Engineer: A tyrosine sits in a loop of our target, the serine aminopeptidase S33 domain-containing protein from the Patescibacteria group, and the starting minibinder lies against it.

The target sequence is: MEKTIKIPLKNSKNIYGILRGDLSSPLIIFVHGFTGHKNEHQFFNAARFFEDKGFSTFRFDLYGWEEDARKLEDCTLSLHGQDLDRVVDFFRKEGVEKLFVVGHSFGGVTVLLSKKKDFDAMVLWEASDNPSKVTKSKYVTELDKYYVTAEASYGFTIGKEMFEETQTLNPRDLIKKINKPSLVVVAGNGELVDGGKKFFKNANEPKKFVVIPNATHCFDEDGAEENLFQETLAWFNKFV

The starting binder is: GFSEEELAQARRMAEQAKRQIREKGLAEDSDYLDITPKRMDNGKLYVVLITRKYAFFYFATGKLVIIPR

Here is the predicted structure of the unmutated complex.
């Protein structure tokens, strides 16, 4: 059974997420990527798969449409890292003893930007290794913001601080500061295999690198999600 | 959200934008993939019009910003 959870932020804003399963079980937190949301197919399906395997799961929106949710144009990557810290703190206060995180794409950068790093293990799914590779961007003077197209069909407007973060952050260096077990997973037919190898090289032990065959960025291909979930499960089971 | 009056204004702005875009030879009415009203930080409306080749930002001042995609 799923429950909607509202986690307070500053300034009367809230994080909205979905808890599936019992908090007496080990918890996996899923962090979506840029342009995404908590109910993308890989997270929706992961919540069900991992519940069947004895985990609870929480997936949440870094930005949203609710009146009291932070809007994308008001976000920074650093704020997303702080949001993850707040989500982790919420569940630790609820008594969760084993807590794991999964970040997909830019959600991987969010995990790496956690200041507290209060998770027991992490997995990166196709994590963005070089955010400066945003292929097209244009400053819109009238808005004092950037229009960005990153494989999205319609593009997005983001604030200047978030744009500057995409140009200056080096996630490959951030992973050096993670002293938790780290699995790096990439899609074999995607564009991030080399980036994943760089993450793996810089990660601290214990660590593992996995390539999912016949998969692309969102793991849409037949069998790809199952392989992704099984590799993630095998990793987290080592640390329960 | 947008009030009924704001949605009416946004529709008028979209038609003004489409006319300017046609006059520049950049799109026909059948080329639009999306047309969305938006609000600036100061509360004023603008409209974003999307084609395969361009994103167009049309402001209440009448200014059209053209961004190749």
């Amino acid at each position: 059974m799923e429950k909607t959870i509202k986690i307070p932020l500053k300034n009367s804003k809230n994080i909205y997420g979905i808890l599936r399963g019992d908090l007496s079980s080990p918890l996996i937190i899923f962090v979506h990527g840029f342009t995404g949301h908590k109910n993308e197919h890989q997270f929706f399906n992961a919540a069900r798969f991992f519940e069947d395997k004895g985990f609870s799961t929480f997936r949440f929106d870094l930005y949203g449409w609710e009146e009291d949710a932070r809007k994308l144009e008001d976000c920074t990557l650093s704020l997303h890292g702080q949001d993850l810290d707040r989500v982790v703190d919420f569940f630790r206060k609820e008594g969760v003893e084993k807590l794991f995180v999964v970040g997909h794409s830019f959600g991987g950068v969010t995990v790496l930007l956690s200041k507290k790093k209060d998770f027991d293990a992490m997995v990166l799914w196709e994590a963005s290794d070089n955010p400066s590779k945003v292929t097209k961007s244009k400053y819109v003077t009238e808005l004092d913001k950037y229009y960005v197209t990153a494989e999205a069909s319609y593009g997005f407007t983001i604030g200047k601080e978030m744009f500057e973060e995409t140009q200056t952050l080096n996630p490959r260096d951030l992973i050096k500061k993670i002293n938790k077990p780290s699995l790096v997973v990439v899609a074999g037919n995607g564009e991030l295999v080399d980036g994943g190898k760089k993450f793996f090289k810089n990660a601290n032990e214990p660590k593992k690198f996995v390539v999912i065959p016949n998969a692309t960025h969102c793991f849409d291909e037949d069998g790809a999600e199952e392989n992704l979930f099984q590799e993630t499960l095998a990793w987290f089971n080592k640390f329960v | 959200g947008f009030s009924e009056e704001e949605l009416a204004q946004a529709r008028r702005m979209a038609e003004q934008a489409k006319r300017q875009i046609r006059e520049k030879g950049l799109a026909e009415d059948s080329d639009y993939l999306d047309i969305t009203p938006k609000r600036m930080d100061n509360g004023k409306l603008y409209v974003v019009l999307i084609t395969r080749k361009y994103a167009f930002f049309y402001f209440a001042t009448g200014k059209l910003v053209i961004i190749p995609r």

What else lies at the site?

Analyst: Besides that loop residue, Tyr154, the target offers Tyr147 on a strand, nonpolar Leu143, and charged Glu142 and Lys145. The 69-residue binder meets them mainly with four strands. Every structure and binding verdict here comes from computation, with no experiment behind it.

Engineer: Taking the starting binder as the working design, what does I67Y+P68Y do?

Analyst: It is predicted to impair binding. Like Ile67, the binder's Tyr67 rests against target Lys138 and Tyr147, and it also hydrogen-bonds to the backbone of Ser137. Tyr68 finds no lasting partner, where proline grazed target Lys136. The extra hydrogen bond is evidently not enough to make this pair pay.

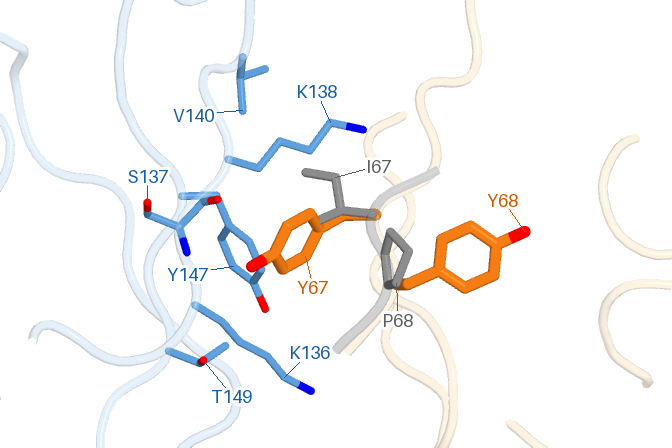
I67Y+P68Y near target Lys136, Ser137, Lys138 and Tyr147, with old side chains gray, new ones orange and target residues blue. Each close-up shows one of several predicted models, with close polar atoms joined by dashes; some don't hold up in repeat predictions, and the text doesn't count them.

Engineer: And D34S+Y46Q?

Analyst: Predicted binding is sharply reduced, and the binder can no longer be placed reliably. In the working design, its Asp34 lies against target Tyr154 and its Tyr46 against Leu143. Losing an aromatic face beside that leucine is a plausible cost, though either mutation could be responsible.

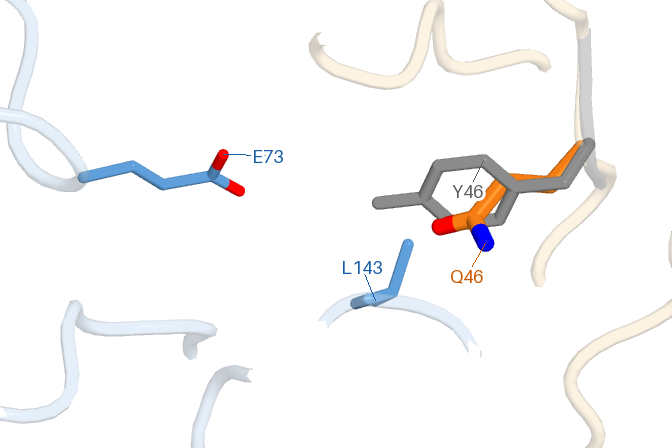
Y46Q near target Glu73 and Leu143, with the variant laid onto the earlier design's pose.

Engineer: What about P68F+R69S?

Analyst: Predicted binding is essentially unchanged. The binder's Phe68 only skims target Lys136, as proline does. Ser69 keeps the backbone hydrogen bond to Lys136 and touches Ser153, but gives up arginine's contact with Tyr154 and its bond to the Ser153 backbone. Binder Thr51 and Tyr54 now form backbone hydrogen bonds with Ser153, which may compensate.

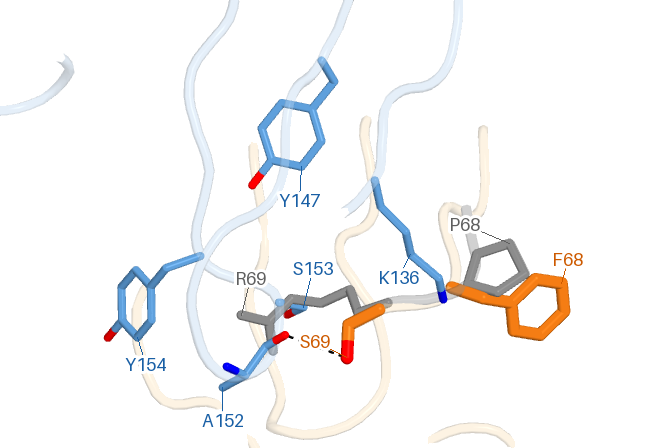
P68F+R69S beside target Lys136, Ser153 and Tyr154.

Engineer: How does M40Y+I50F fare?

Analyst: This pair is predicted to impair binding. On the binder's first strand, Tyr40 takes over methionine's contact with target Leu143. On the second, Phe50 reaches Tyr147 as well as Tyr154. However, the salt bridge from binder Asp41 to target Lys145 disappears, so the rigid rings may shift the fit.

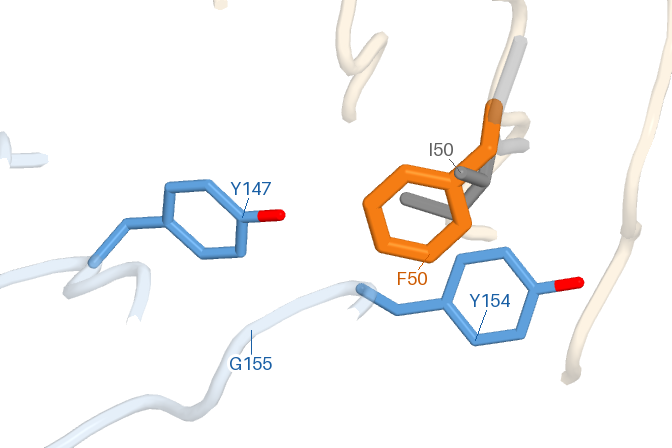
I50F with target Tyr147, Tyr154 and Gly155.

Engineer: What happens with I50V+F57V?

Analyst: Predicted binding stays about level. The binder's Val50 still meets target Tyr154, while Val57, on the third strand, loses phenylalanine's contact with Leu143 and only brushes Tyr147. Neighbours seem to take up the slack: binder Val48 settles against Tyr147, and Phe59 and Val65 against target Val140.

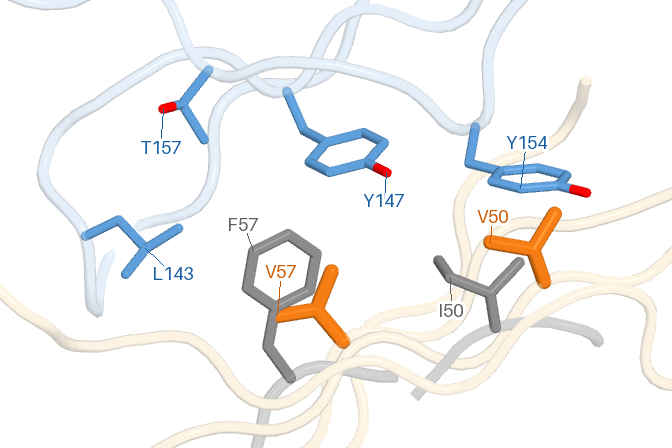
I50V+F57V among target Leu143, Tyr147, Tyr154 and Thr157.

Engineer: And L33Y+F57K?

Analyst: Predicted binding is greatly reduced, with no trustworthy placement of the binder. Its Leu33 had touched target Tyr154, and its Phe57 had covered Leu143 and Tyr147. Lysine would bring a charge onto that largely nonpolar patch, a likely penalty, though Tyr33 may contribute.

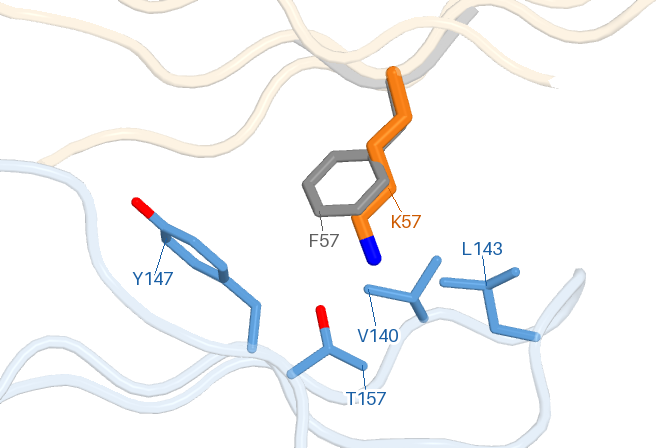
F57K near target Val140, Leu143 and Tyr147, with the variant superimposed on the earlier design's pose.

Engineer: What does L33M+K63I give?

Analyst: It is predicted to impair binding. The binder's Met33 keeps leucine's contact with target Tyr154. Ile63 still touches target Glu142 but cannot form lysine's salt bridge. That lost charge pairing is the likeliest cause, despite a new contact between binder Phe57 and target Thr157.

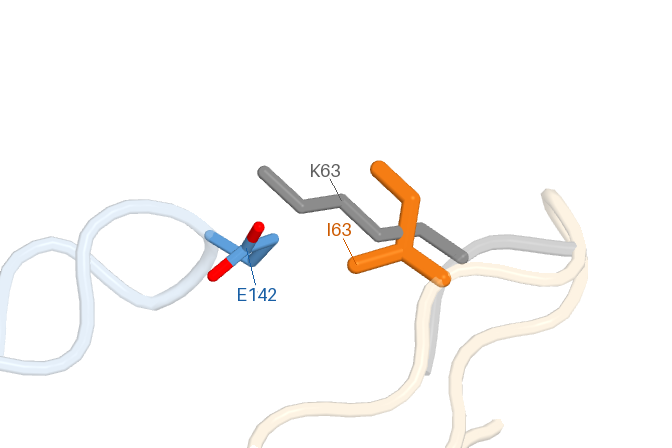
K63I beside target Glu142.

Engineer: How about L33I+Y46F?

Analyst: Predicted binding is reduced. The binder's Ile33 still meets target Tyr154, and Phe46 still meets Leu143. One mutation moves a branch point and the other removes a hydroxyl, but the contacts don't explain the drop.

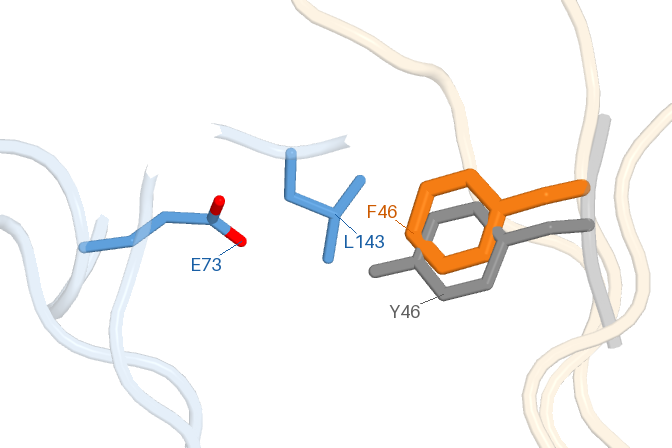
Y46F with target Glu73 and Leu143.

Engineer: And D34E+Y46H?

Analyst: That design is predicted to impair binding. The binder's longer Glu34 only grazes target Tyr154, and the smaller, more polar His46 only grazes Leu143. Both replace firmer contacts, which probably accounts for the loss.

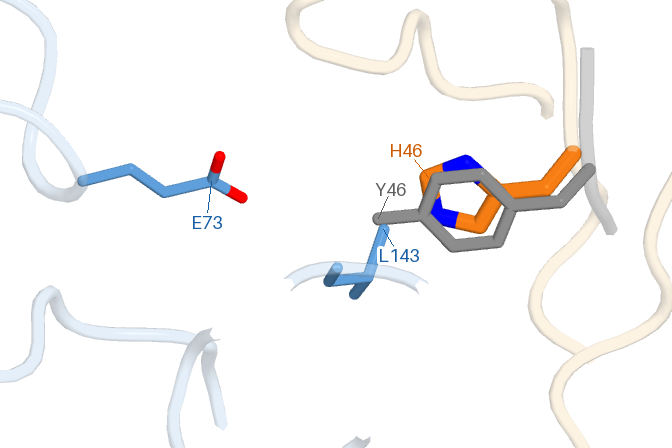
Y46H next to target Glu73 and Leu143.

Engineer: What comes of F59K+K63H?

Analyst: Predicted binding is severely reduced, and the binder's position becomes uncertain. Its Phe59 had lain against target Glu142 and Leu143, while Lys63 paired with Glu142. Histidine is mostly uncharged at neutral pH, and moving the positive charge to position 59 apparently offers no substitute.

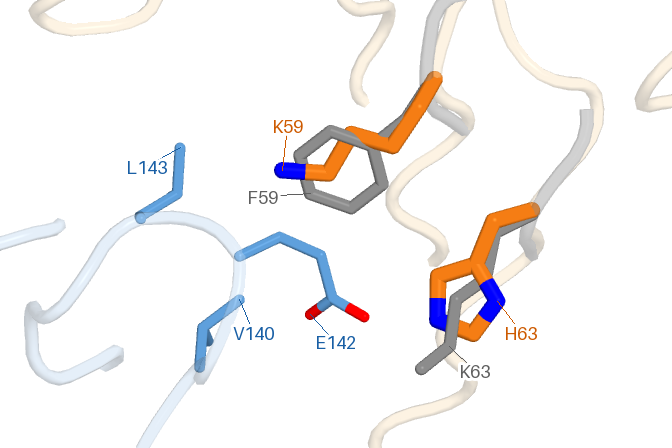
F59K+K63H near target Val140, Glu142 and Leu143, with the variant laid over the earlier design's pose.

Engineer: What about Y46L+I67G?

Analyst: The pair is predicted to impair binding heavily, leaving no dependable model of the complex. Leucine replaces the binder ring that met target Leu143, and glycine removes the side chain that met Lys138 and Tyr147. Glycine also tends to destabilize strands, so the binder's own fold may suffer.

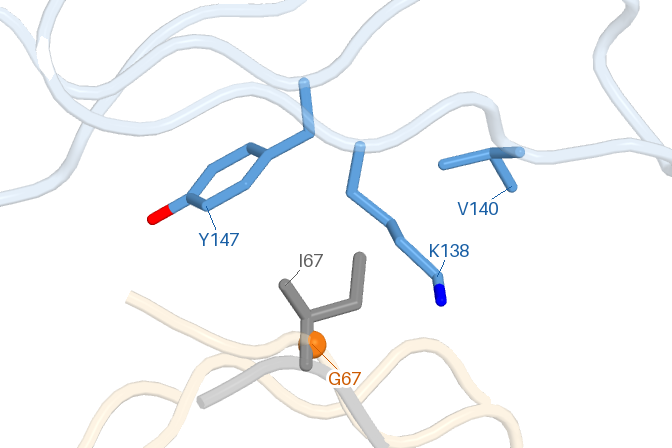
I67G near target Lys138, Val140 and Tyr147, with the variant placed in the earlier design's pose.

Engineer: And M40E+Y46F?

Analyst: Predicted binding is reduced. Both new binder residues still touch target Leu143, but Glu40 puts a charge against a nonpolar side chain. Binder Phe59 gains target Val140, while Leu33 loses Tyr154 and Lys63 no longer rests snugly on Glu142. Both designs with Phe46 fare poorly, which hints that the hydroxyl matters without isolating it.

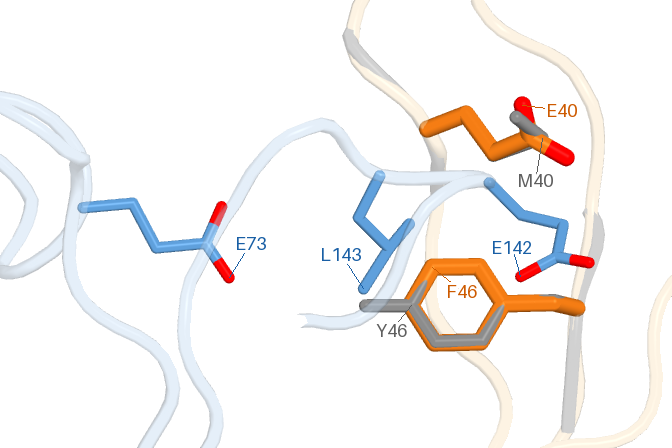
M40E+Y46F beside target Glu73, Glu142 and Leu143.

Engineer: What does F57L+P68A do?

Analyst: It is predicted to improve binding, and becomes the working design. The binder's Leu57 keeps target Tyr147 and trades Leu143 for Val140. Ala68 lightly touches target Lys136 and Thr149. Elsewhere, binder Met40 gains target Glu142, Phe59 gains Val140, and Val65 gains Lys138. Leucine may let the surfaces sit closer, and replacing proline frees a backbone NH in the fourth strand. Either could help.

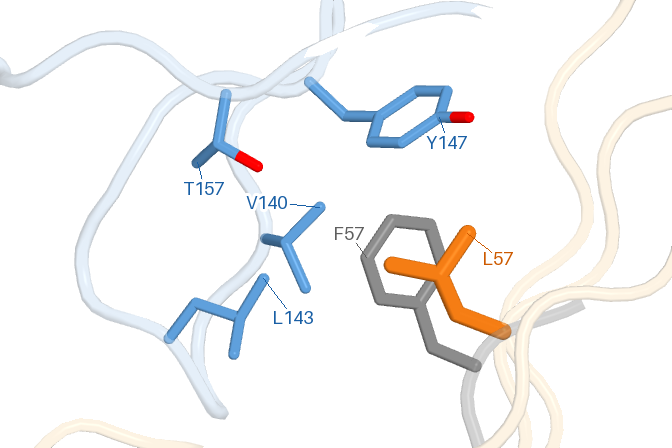
F57L among target Val140, Leu143, Tyr147 and Thr157.

Engineer: From there, what about I67E+A68L?

Analyst: Predicted binding is strongly reduced. The binder's Glu67 retains isoleucine's neighbours, target Lys138 and Tyr147, but forms no salt bridge with the lysine. Leu68 only brushes target Thr149, and binder Val65 loses Lys138. A carboxylate partly buried without a partner could be the cost.

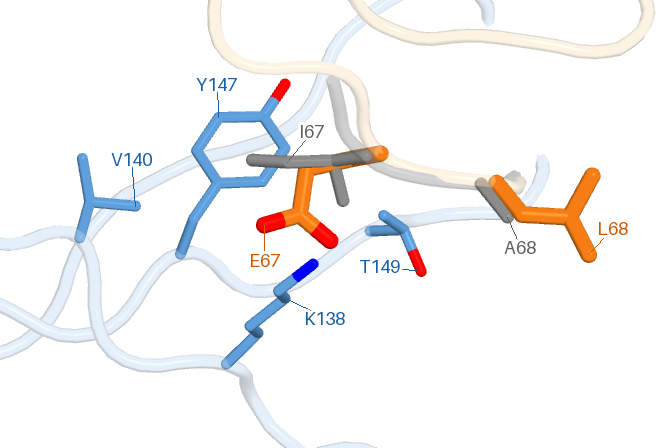
I67E+A68L with target Lys138, Val140, Tyr147 and Thr149.

Engineer: And V48F+F59L?

Analyst: It is predicted to impair binding substantially. The binder's Phe48 presses on target Tyr147 and Gly155, where valine just grazed Tyr147. Leu59 keeps target Glu142 but loses Val140 and Leu143. Binder Leu57 moves off Val140 and Tyr147 onto Leu143, suggesting that the new ring crowds it out. Gains elsewhere, including a hydrogen bond from binder Arg69 to Tyr147, don't make up for the losses.

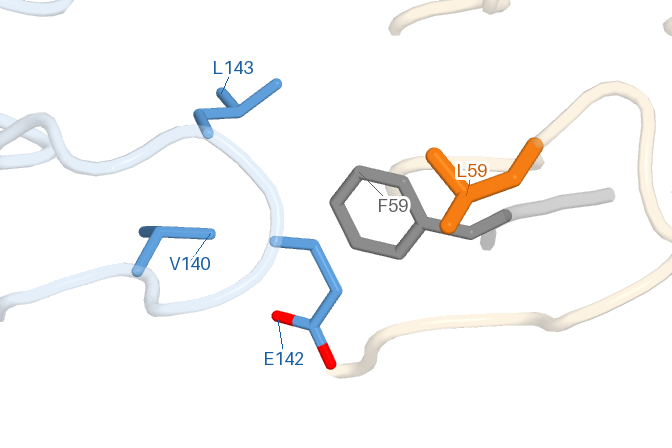
F59L beside target Val140, Glu142 and Leu143.

Engineer: How does V48D+F59I fare?

Analyst: Predicted binding is improved, so both mutations join the working design. The binder's Asp48 sits against target Tyr147 and hydrogen-bonds to it, and a short carboxylate suits a tyrosine hydroxyl. Ile59 keeps only a faint touch on target Glu142, so Asp48 seems the likelier contributor, though it is never tested alone. The target's loop also changes partners. Binder Lys38 now meets Tyr154 and bonds to the Gly155 backbone, and Leu33 meets Ser153, while Asp34 and Ile50 loosen from Tyr154.

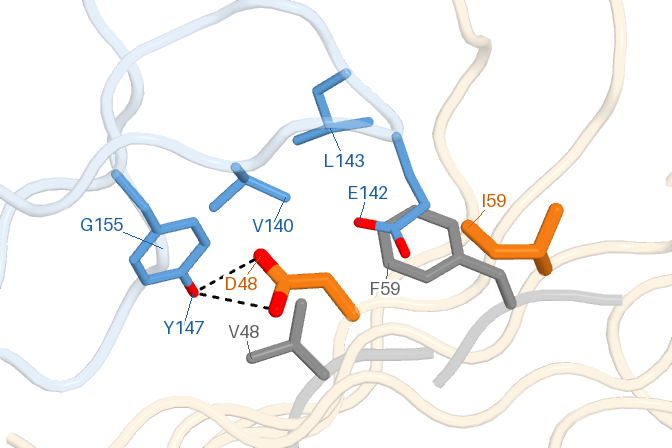
V48D+F59I among target Val140, Glu142, Leu143, Tyr147 and Gly155.

Engineer: What happens with T36S+I50V?

Analyst: The pair is predicted to improve binding and is carried into the working design. The binder's Ser36 touches target Tyr154 more lightly than threonine does, and Val50, like isoleucine, only skims Tyr147 and the loop from Ala152 to Gly155. Binder Asp34 regains Tyr154, Met40 engages Leu143 and Leu57 engages Val140, though Arg69 loses target Glu151. Trimming a methyl group at each position may let the neighbours seat better.

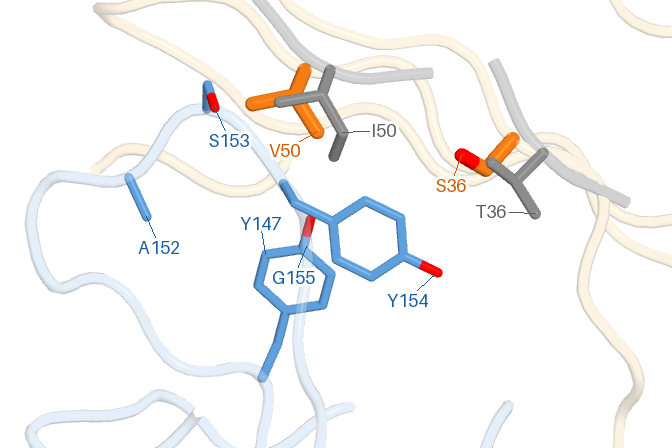
T36S+I50V facing target Tyr147 and the loop from Ala152 to Gly155.

Engineer: And V50M+L57F?

Analyst: Predicted binding is markedly reduced. The binder's Met50 presses against target Tyr147 and Tyr154, and Phe57 meets Val140, Leu143 and Tyr147 just as leucine does. Binder Ile67 gains target Lys138, but Lys38 loses both Tyr154 and its hydrogen bond to Gly155. The added bulk may push the loop away from that lysine.

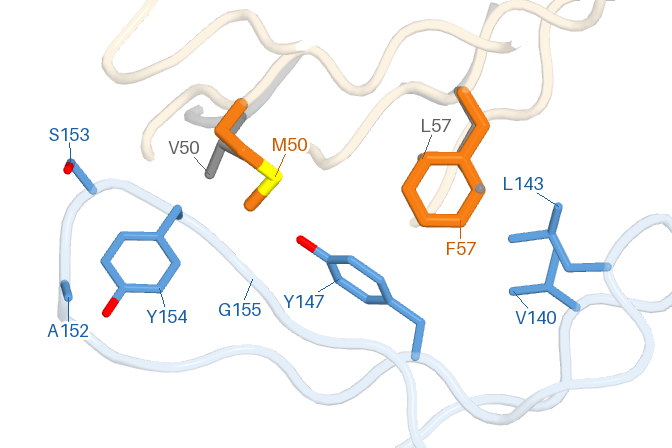
V50M+L57F with target Val140, Leu143, Tyr147 and Tyr154.

Engineer: Which design is best overall?

Analyst: The one carrying T36S+V48D+I50V+F57L+F59I+P68A. Its predicted binding is far better than the starting binder's, and its interface is modelled with confidence.

Its sequence is: GFSEEELAQARRMAEQAKRQIREKGLAEDSDYLDISPKRMDNGKLYVDLVTRKYAFLYIATGKLVIIAR

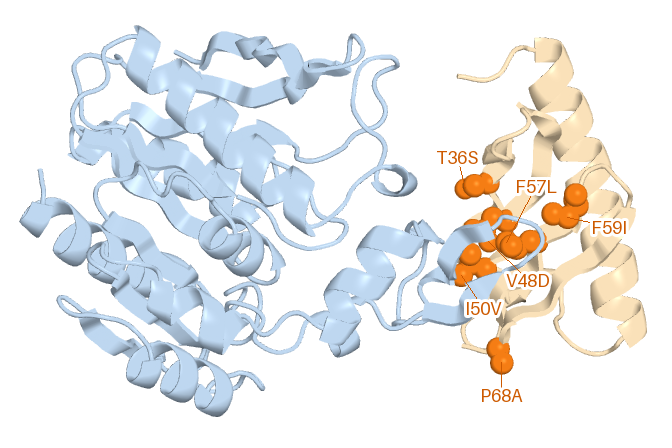
The whole final complex, with the target pale blue, the binder pale orange and side chains that differ from the start as orange spheres.

Engineer: So what does this target want from a binder?

Analyst: The predictions favor a close fit around target Tyr147, with binder Asp48 supplying a hydrogen bond and Ala55, Leu57 and Ile67 supplying modest nonpolar side chains. Leu57 also covers target Val140 and Leu143, and Met40 and Tyr46 share that leucine. Along the target's Tyr154 loop, they favor small binder residues at 36 and 50, with Leu33, Asp34, Lys38 and Arg69 making the contacts. Alanine at 68 allows a backbone hydrogen bond to target Lys138. At the edges, keep the salt bridges from binder Lys63 to target Glu142, which Ile59 and Val65 also touch, and from Asp41 to Lys145.

The predictions disfavor bulk at binder positions 48 and 50, charges at 40, 57, 59 and 67, and the tested replacements for Tyr46, Lys63 and Ile67. Since every mutation comes with a partner, these preferences are inferences, but added contact alone does not reliably improve predicted binding.